Antibody mutations against a YCII-related domain-containing protein

The target is a YCII-related domain-containing protein from Alphaproteobacteria: MAMKTFLALYMGSDTPMDPSSLSDETKTKGMAAWGQWMADHAAAVVDGGGPLGKTKKTGADGVSDIRNRVAGYVIVRAESHEAAAAMFENHPHFAIFPGDSVEIMERLPVPGQG

The starting antibody Fv, numbered sequentially along each chain, is: VH: EVQLQQSGAELVKPGASVKLSCTASGFTITDYFMHWVKQRPEQGLEWIGRIAAKNGYAKYDPKFQGKATITADTSSNAAYLQLSSLTSEDTAVYFCAREYFVFDYWGQGTLVTVSS VL: DIVLTQSPASLAVSLGQRATISCRASESLEFYGMDLLHWYQQKPGQPPKLLIYRASKLQSGIPTRFSGSGSRTDFTLTINPVEADDVATYYCQQLGFDHVAFGGGTKLEIK

Modelled complex:
């Protein structure tokens, strides 16, 4: 069965959260759950990803500083989009940490890419 | 009580292979990454790699690709490190460790001595 | 891959004085307000022993004369006051989701 590659974006909430407000118990529980998620899906993870910093936007009018809600990423493989999305059910990003959601998109082939 | 019991010391010849074991008690390895760490005499700690015992997927530091093979046997609740094409640079103590957001439990270490 | 640079490689300190050990990461180790940087002590013939986790949290059973500080890329282990029992090698460790790195170690001796 051919596997497809998906970019998963960890989406933050509309209101930036102060990470220093998280209890030590929440941090420990969340970290343990995230480690368990990685162990459970080790074969499927292509790039373990990580948190993303501030955003610069380069456009027709030059470079500016903007804010978007992308807090981090991971790249996985799965047999279908539905299977990739199911991997993130009850993910600690939003189930334990105050993240909003995970958005999962297939990495489509680039025409002419070898 | 959580314990990681490693196999005994090995004296081996250059070019041979060796397989070290790390048997867990007090927990089931299927829920954790199990790691292997190398320490040459009077030297620092080098991460070799890890295995997710649940699905057998192992990941290695590039330095150990082709040298090390990490496996797990869920029925014996053990992780293994196989080292191939041994040279004097493989003479070291090898530790296994369990990851629970830190390396919270370590085996006692296994000395491998490669000598002609 | 993350590289951890420890300094100094060795350190001689008089009993009762302060020892300071530095660890610098090639990139930020921050995750959800946590710095994924840990400190271990290793005595000869023993496996490493966890001292400090997440940069500044003291592991249960470790004396309060051990402390950790720093964030993002620059971290410090402080031993104050140094006692004879502290003769050991100290390692910083980055433990991420995909990669594990150790610092080169700092050997502490009594002057």
């Amino acid at each position: 069965m051919a596997m497809k590659t998906f970019l998963a974006l960890y989406m933050g909430s509309d209101t930036p959260m102060d990470p220093s407000s998280l209890s030590d118990e929440t941090k420990t529980k969340g970290m343990a759950a995230w480690g368990q998620w990685m162990a459970d899906h080790a074969a499927a993870v292509v790039d373990g990803g990580g948190p993303l910093g501030k955003t610069k936007k380069t456009g027709a009018d030059g470079v500016s500083d903007i804010r978007n809600r992308v807090a981090g990423y991971v790249i996985v493989r799965a047999e279908s989009h539905e299977a990739a999305a199911a991997m993130f059910e009850n993910h600690p990003h939003f189930a334990i940490f105050p993240g909003d959601s995970v958005e999962i998109m297939e990495r489509l082939p680039v025409p002419g890419q070898g | 009580e959580v314990q990681l019991q490693q196999s005994g010391a090995e004296l081996v010849k250059p070019g041979a292979s060796v397989k070290l074991s790390c048997t867990a008690s007090g927990f089931t390895i299927t829920d954790y990454f199990m790691h292997w760490v190398k320490q040459r005499p009077e030297q620092g700690l080098e991460w070799i790699g890890r295995i997710a015992a649940k699905n057998g997927y192992a990941k290695y530091d590039p330095k150990f690709q082709g040298k090390a093979t990490i496996t797990a046997d869920t029925s014996s609740n053990a992780a293994y490190l196989q080292l191939s094409s041994l040279t004097s640079e493989d003479t070291a103590v090898y530790f296994c460790a369990r990851e629970y957001f830190v390396f919270d439990y370590w085996g006692q270490g296994t000395l491998v001595t490669v000598s002609s | 891959d993350i590289v951890l640079t420890q300094s100094p490689a060795s350190l001689a300190v008089s009993l009762g004085q302060r020892a300071t050990i530095s660890c610098r990461a090639s990139e930020s180790l921050e995750f959800y307000g946590m710095d994924l940087l840990h400190w271990y002590q290793q005595k000869p013939g023993q496996p490493p022993k966890l001292l400090i986790y997440r940069a500044s949290k003291l592991q249960s059973g470790i004396p309060t004369r051990f402390s950790g500080s720093g964030s993002r890329t620059d971290f410090t282990l402080t031993i104050n006051p140094v006692e004879a029992d502290d003769v050991a090698t100290y390692y910083c460790q980055q433990l991420g989701f995909d990669h594990v790195a150790f610092g080169g170690g700092t050997k502490l001796e009594i002057k």

All structures and effects described here are computational predictions, not measurements.

Variant 1. Is it true that H to Y at position 99 of VL, in CDR-L3, would leave binding unaffected? Result: Yes, predicted binding is essentially unaffected. Neither histidine nor tyrosine makes steady contact with the target, so the new ring apparently has nothing to engage. The starting design remains the parent sequence, on which the next variant is built.

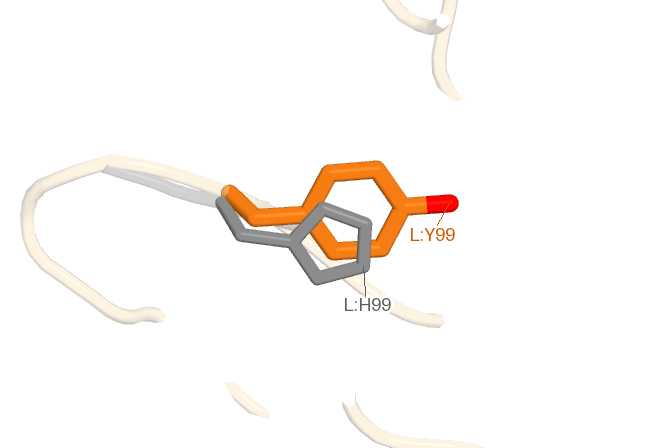
VL H to Y at position 99, with the old side chain gray and the new one orange; target residues, blue in these close-ups, are too distant to be drawn here. The close-ups each come from a single predicted structure, whose polar contacts are dashed; some don't hold up in repeat predictions, and the text doesn't count them.

Variant 2. Is F to L at position 97 of VL a help, a hindrance, or neither? Result: Neither, really, for predicted binding. In CDR-L3, F97 rests against target M31, W34 and M38, a hydrophobic patch on a helical surface. The smaller leucine retains only W34, while VL Y32 picks up target M17, which may offset the loss. The parent sequence keeps F97.

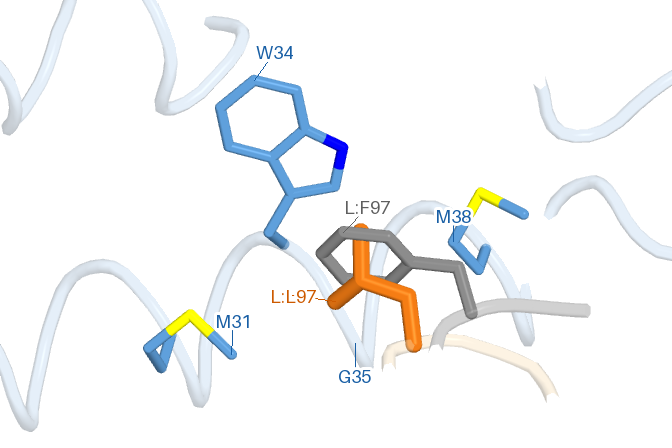
VL F to L at position 97, with target M31, W34, G35 and M38.

Variant 3. Is the effect of D to E at position 31 of VH positive, negative, or null? Result: Null, in terms of predicted affinity. This CDR-H1 aspartate has a backbone hydrogen bond with target Q36, which the longer glutamate only grazes. Elsewhere, VH N55 gains a hydrogen bond to the backbone of target A39, so the changes may cancel. D31 stays.

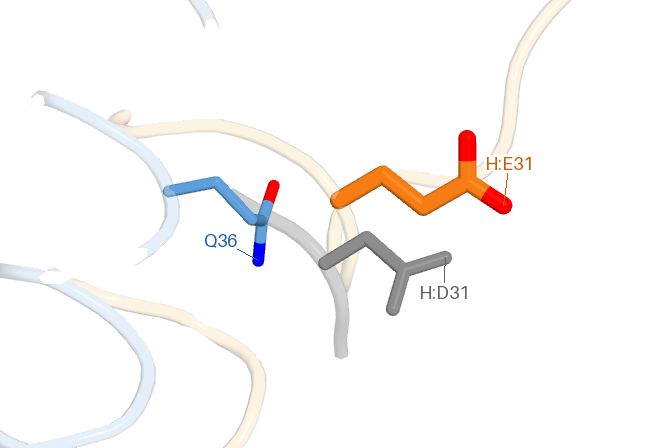
VH D to E at position 31, with target Q36.

Variant 4. Is Y to F at position 32 of VL an upgrade over the parent sequence? Result: No, it is a sideways move for predicted binding. In CDR-L1, Y32 lies against target W34 and F97 and hydrogen bonds to target H93. Phenylalanine lacks the hydroxyl and loses that bond, instead touching target W34, P51 and A71. The new nonpolar contacts seem to compensate. Y32 stays.

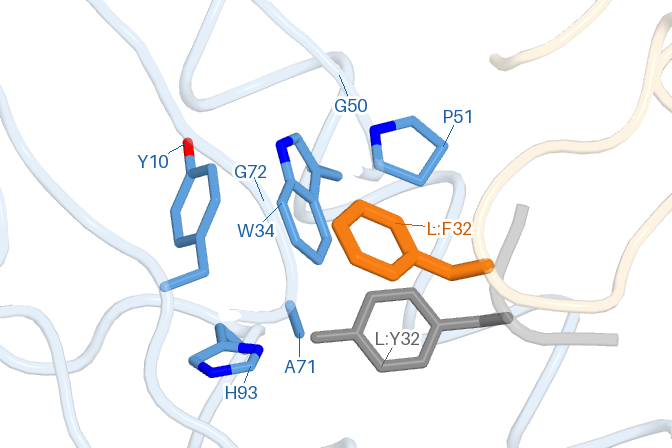
VL Y to F at position 32, with target residues including W34, P51, A71 and H93.

Variant 5. How would K to H at position 54 and Y to Q at position 57, both in VH, change the interaction? Result: They are predicted to weaken it. In CDR-H2, K54 forms a salt bridge with target D40, whereas the mostly uncharged histidine just leans on A39. Y57 covers target A42 and A43, but glutamine reaches only A42. Either loss could be responsible, despite a new contact between VL F97 and target G35. Both mutations are dropped.

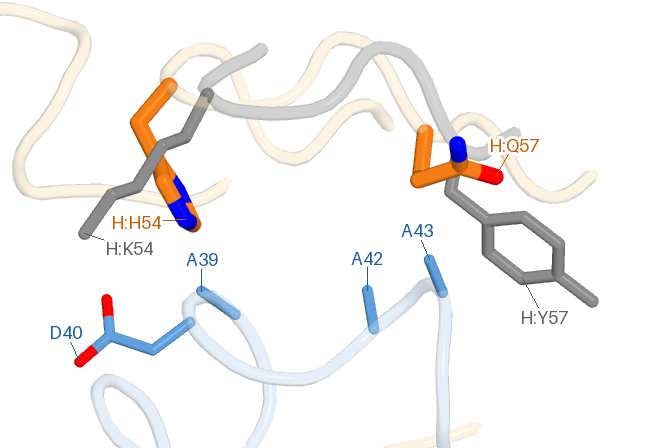
VH K to H at position 54 and Y to Q at position 57, with target A39, D40, A42 and A43.

Variant 6. Is it true that K to R at position 57 of VL would leave binding unaffected? Result: Yes, the prediction is essentially unchanged. Both positive side chains form a salt bridge from CDR-L2 to target D24, so the chemistry is conserved. VH N55 again gains a hydrogen bond to the backbone of target A39, without evident benefit. The parent sequence is unchanged.

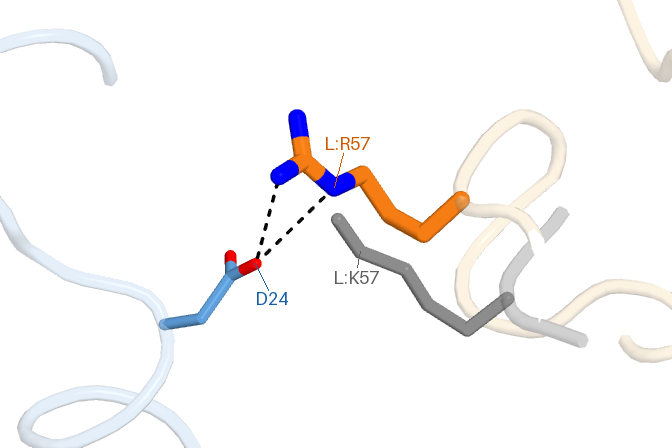
VL K to R at position 57, with target D24.

Variant 7. What is the verdict on F to W at position 31 and D to N at position 98, both in VL: a help, a hindrance, or neither? Result: A help to predicted binding. In CDR-L1, the larger tryptophan keeps phenylalanine's contacts with target M31, W34 and P51 and also reaches target F97. In CDR-L3, D98 sits near target D47, another negative charge. Neutral asparagine removes that pairing while preserving the hydrogen bond to the backbone of target G48. Fuller packing and less repulsion are both plausible causes, and their shares cannot be separated. This variant becomes the parent sequence.

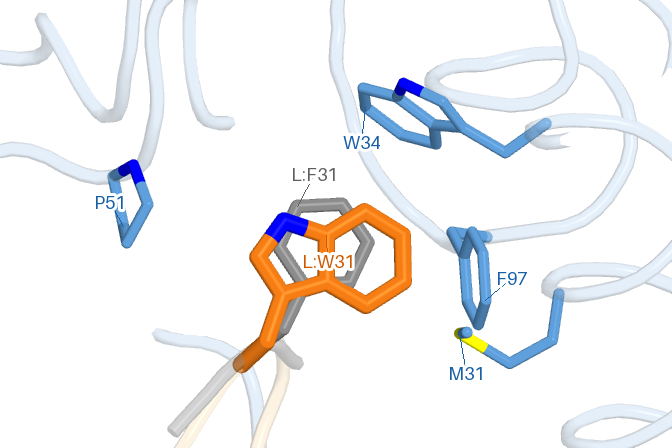
VL F to W at position 31, with target M31, W34, P51 and F97.

Variant 8. Is the effect of K to S at position 57 of VL positive, negative, or null? Result: Positive for predicted affinity. Serine gives up lysine's salt bridge and hardly reaches target D24. However, framework residue VL Y53 now packs against D24, and VH K54 against target D40. Since arginine brought no gain here, a short side chain may help by letting its neighbors settle closer. S57 joins the parent sequence.

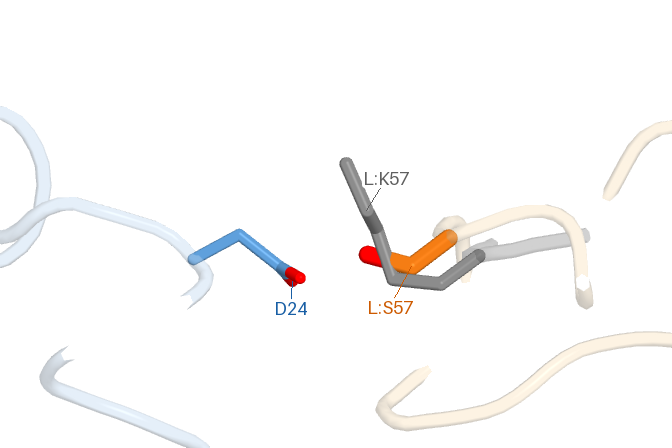
VL K to S at position 57, with target D24.

Variant 9. Is L to F at position 36 together with F to G at position 97, both in VL, an upgrade? Result: No, it is a large downgrade in predicted binding. Position 36, in CDR-L1, touches target M31 either way. F97 lies against target W34, G35 and M38, but glycine, with no side chain, only brushes M38. VL W31 trades target F97 for Y10 and G50, and VL N98 gains a hydrogen bond to target D47, while VL Y53 loses one to D24 and VH K54 loses its packing on D40. Since leucine was tolerated at 97, uncovering the hydrophobic patch is a likely cause, though crowding at 36 may contribute. Neither mutation is kept.

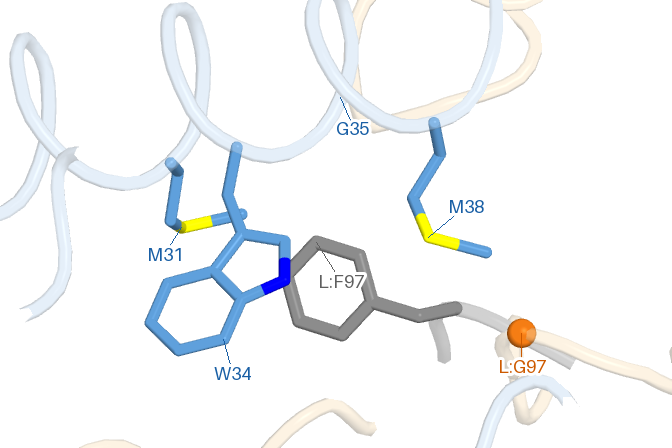
VL F to G at position 97, with target M31, W34, G35 and M38.

Variant 10. How would G to A at position 33 of VL change the interaction? Result: It likely would not change predicted binding. This CDR-L1 glycine skims target M17 and P19, and alanine's methyl group rests against P19 and S20. The methyl fits, but perhaps buries too little surface to matter. G33 stays.

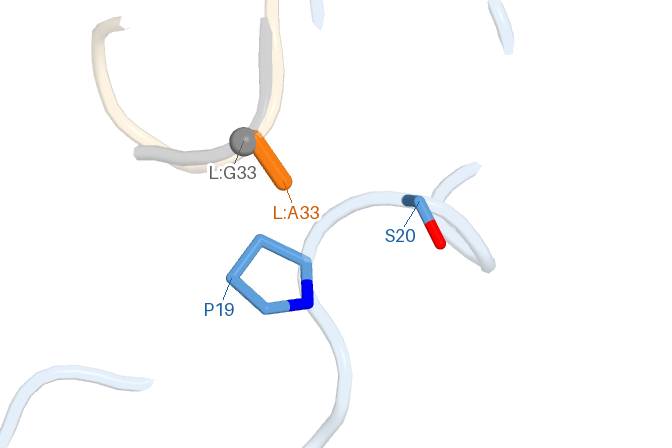
VL G to A at position 33, with target P19 and S20.

Variant 11. Is it true that F to Y at position 101 of VH, with E to K at position 30 of VL, would leave binding unaffected? Result: Yes, predicted binding is about the same. In CDR-H3, either ring sits against target T28 and M31. In CDR-L1, E30 only grazes target P51 and lysine finds no steady partner, which may explain why reversing the charge matters little. VL S57 gains a hydrogen bond to target D24, but neither mutation is carried forward.

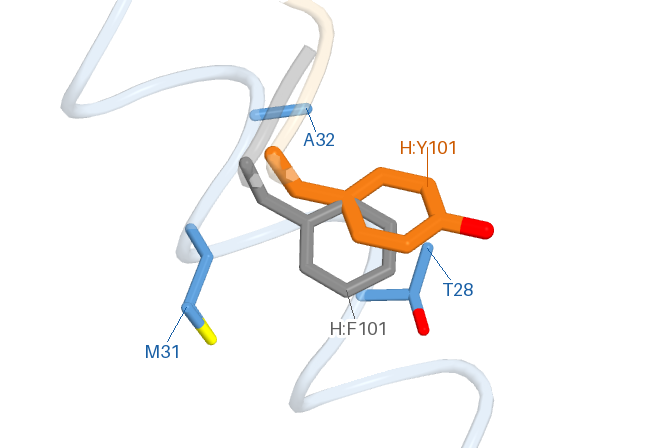
VH F to Y at position 101, with target T28, M31 and A32.

Variant 12. Is Y to F at position 100 of VH a help, a hindrance, or neither? Result: A hindrance to predicted binding. Both rings pack against target A32 from CDR-H3, though VL Y53 loses its packing against target D24. The hydroxyl appears to matter, but the contacts do not show why. Y100 stays.

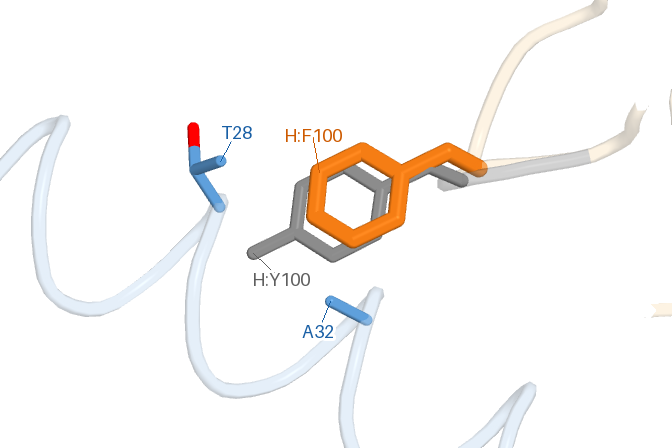
VH Y to F at position 100, with target T28 and A32.

Variant 13. Is the effect of A to N at position 52 of VH, with Y to F at position 32 of VL, positive, negative, or null? Result: Negative for predicted affinity. VL F32 again loses the hydrogen bond to target H93, keeping W34 and exchanging M17 for P51 and A71. In CDR-H2, asparagine touches target A39 as alanine does, but VH F33, K54 and Y57 lose packing against target M38, D40 and A43, respectively. The bulkier asparagine may push this region away. The VL mutation alone was neutral, but in an earlier parent sequence, so the blame is uncertain. Both are dropped.

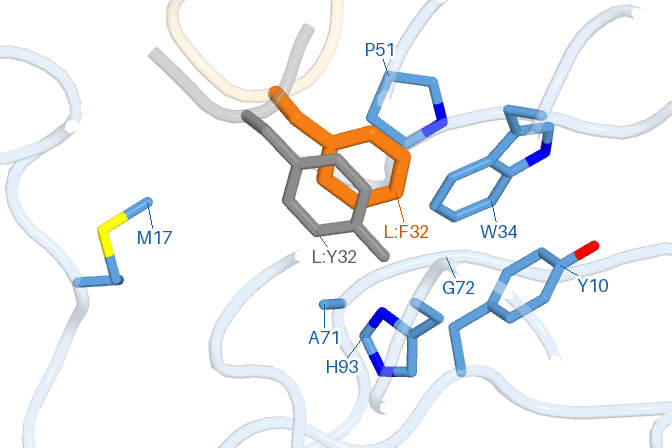
VL Y to F at position 32, with target residues including M17, W34, P51, A71 and H93.

Variant 14. Is N to Y at position 55 together with Y to V at position 57, both in VH, an upgrade? Result: No, it is predicted to be a sideways move. In CDR-H2, N55 touches target A43; tyrosine keeps that contact, packs against D40 and hydrogen bonds to its backbone. Valine still covers target A42 and A43. However, VH K54 loses its salt bridge and packing with D40, and VL W31 loses target F97. Gains and losses seem to balance, and the parent sequence stands.

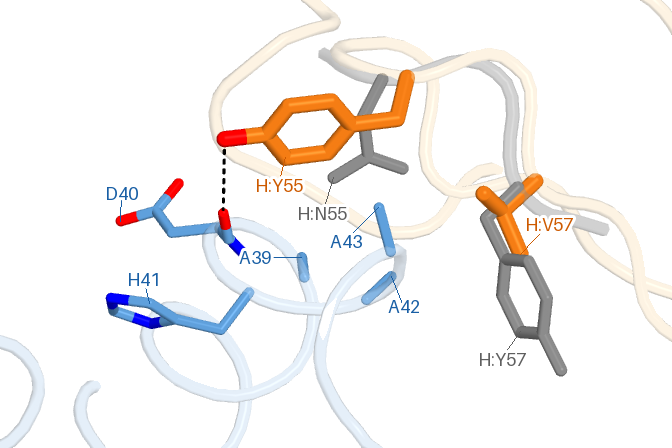
VH N to Y at position 55 and Y to V at position 57, with target A39 through A43.

Variant 15. How would N to H at position 98 of VL change the interaction? Result: Little change in binding is expected. N98 hydrogen bonds to the backbone of target G48 and G49. Histidine keeps the G49 bond and still lies against G48, although VL F97 loses target M38. Either polar, largely neutral side chain seems to suit this glycine-rich loop. N98 stays.

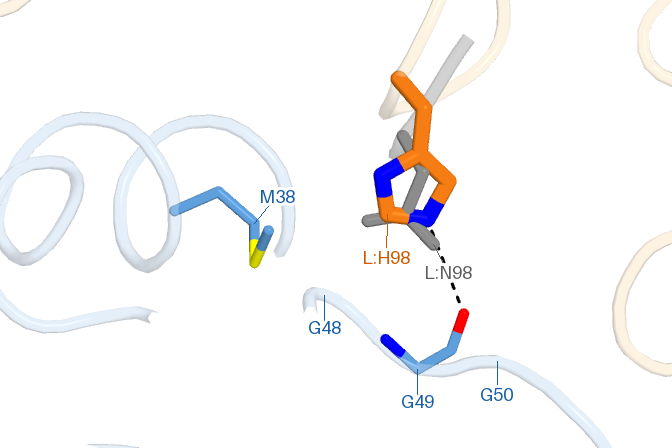
VL N to H at position 98, with target M38, G48, G49 and G50.

Variant 16. Is it true that K to T at position 54 and N to L at position 55, both in VH, would leave binding unaffected? Result: No, predicted binding drops. Short, uncharged threonine loses the salt bridge to target D40 and makes no steady contact. Leucine keeps target A43 and adds H41, while VL Y53 loses its packing against target D24. Unlike in variant 14, nothing replaces the hold on D40, which may explain the decline, though neither mutation is tested alone. Both are dropped.

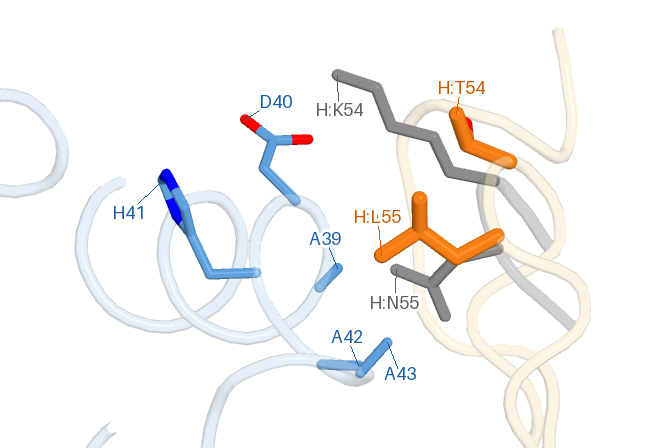
VH K to T at position 54 and N to L at position 55, with target A39 through A43.

Variant 17. Are F to H at position 101 of VH and L to I at position 36 of VL together a help, a hindrance, or neither? Result: A help to predicted binding. Histidine keeps phenylalanine's contacts with target T28 and M31 and adds A32. Isoleucine, like leucine, touches target M31. A smaller, more polar ring or a differently branched side chain may fit this helical surface more snugly, but neither can be credited alone. Both are kept.

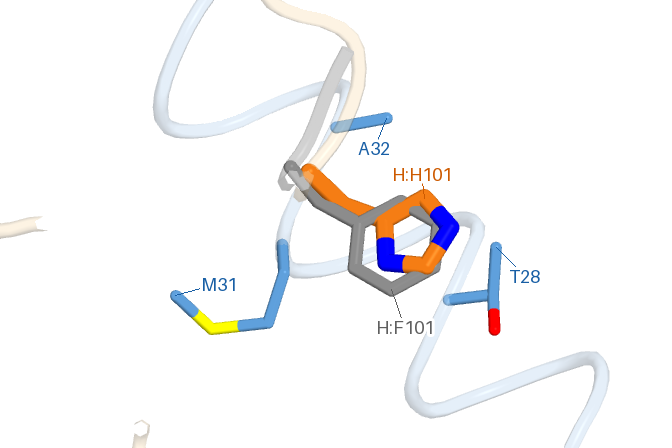
VH F to H at position 101, with target T28, M31 and A32.

Variant 17 is the best design overall, carrying VH H101 and VL W31, I36, S57 and N98. Its predicted binding is far better than that of the starting design, and its modelled interface is moderately confident.

Its sequence is: VH: EVQLQQSGAELVKPGASVKLSCTASGFTITDYFMHWVKQRPEQGLEWIGRIAAKNGYAKYDPKFQGKATITADTSSNAAYLQLSSLTSEDTAVYFCAREYHVFDYWGQGTLVTVSS VL: DIVLTQSPASLAVSLGQRATISCRASESLEWYGMDILHWYQQKPGQPPKLLIYRASSLQSGIPTRFSGSGSRTDFTLTINPVEADDVATYYCQQLGFNHVAFGGGTKLEIK

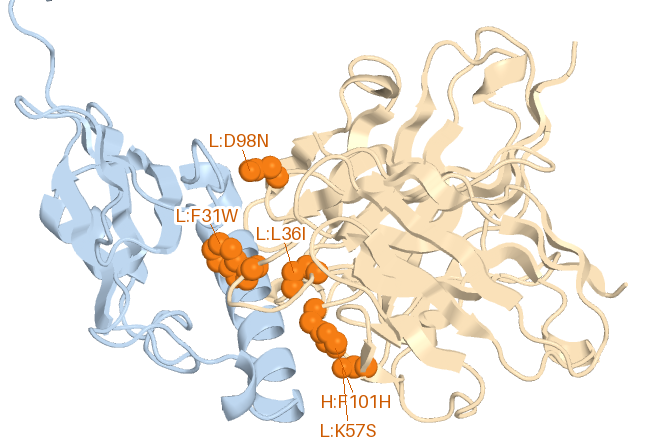
The final complex, with the target pale blue, the binder pale orange and side chains that differ from the start as orange spheres.

So what does this target want from a binder? The predictions favor hydrophobic cover over target M31, W34 and M38 and the nearby P51 and F97. That cover comes from aromatic VL W31, Y32 and F97, aliphatic VL M34 and I36, and VH F33. Beside target T28 and A32, they favor rings at VH 100 and 101: tyrosine at 100, and histidine at 101 when paired with VL I36.

Around this core, the predictions favor a neutral hydrogen-bonding residue at VL 98, facing the backbone of target G48 and G49. Target D24 is held by VL R54 and Y53, with a small serine preferred to lysine at VL 57. At the other end, they favor a partner for target D40, such as VH K54, a small VH A52 against target A39, and tyrosine or valine at VH 57 over target A42 and A43.

They argue against removing the hydroxyl of VH Y100. With less certainty, because these features were tested in pairs of mutations, they also argue against glycine at VL 97, added bulk at VH 52, an acid at VL 98 near target D47, and leaving target D40 without a side-chain partner.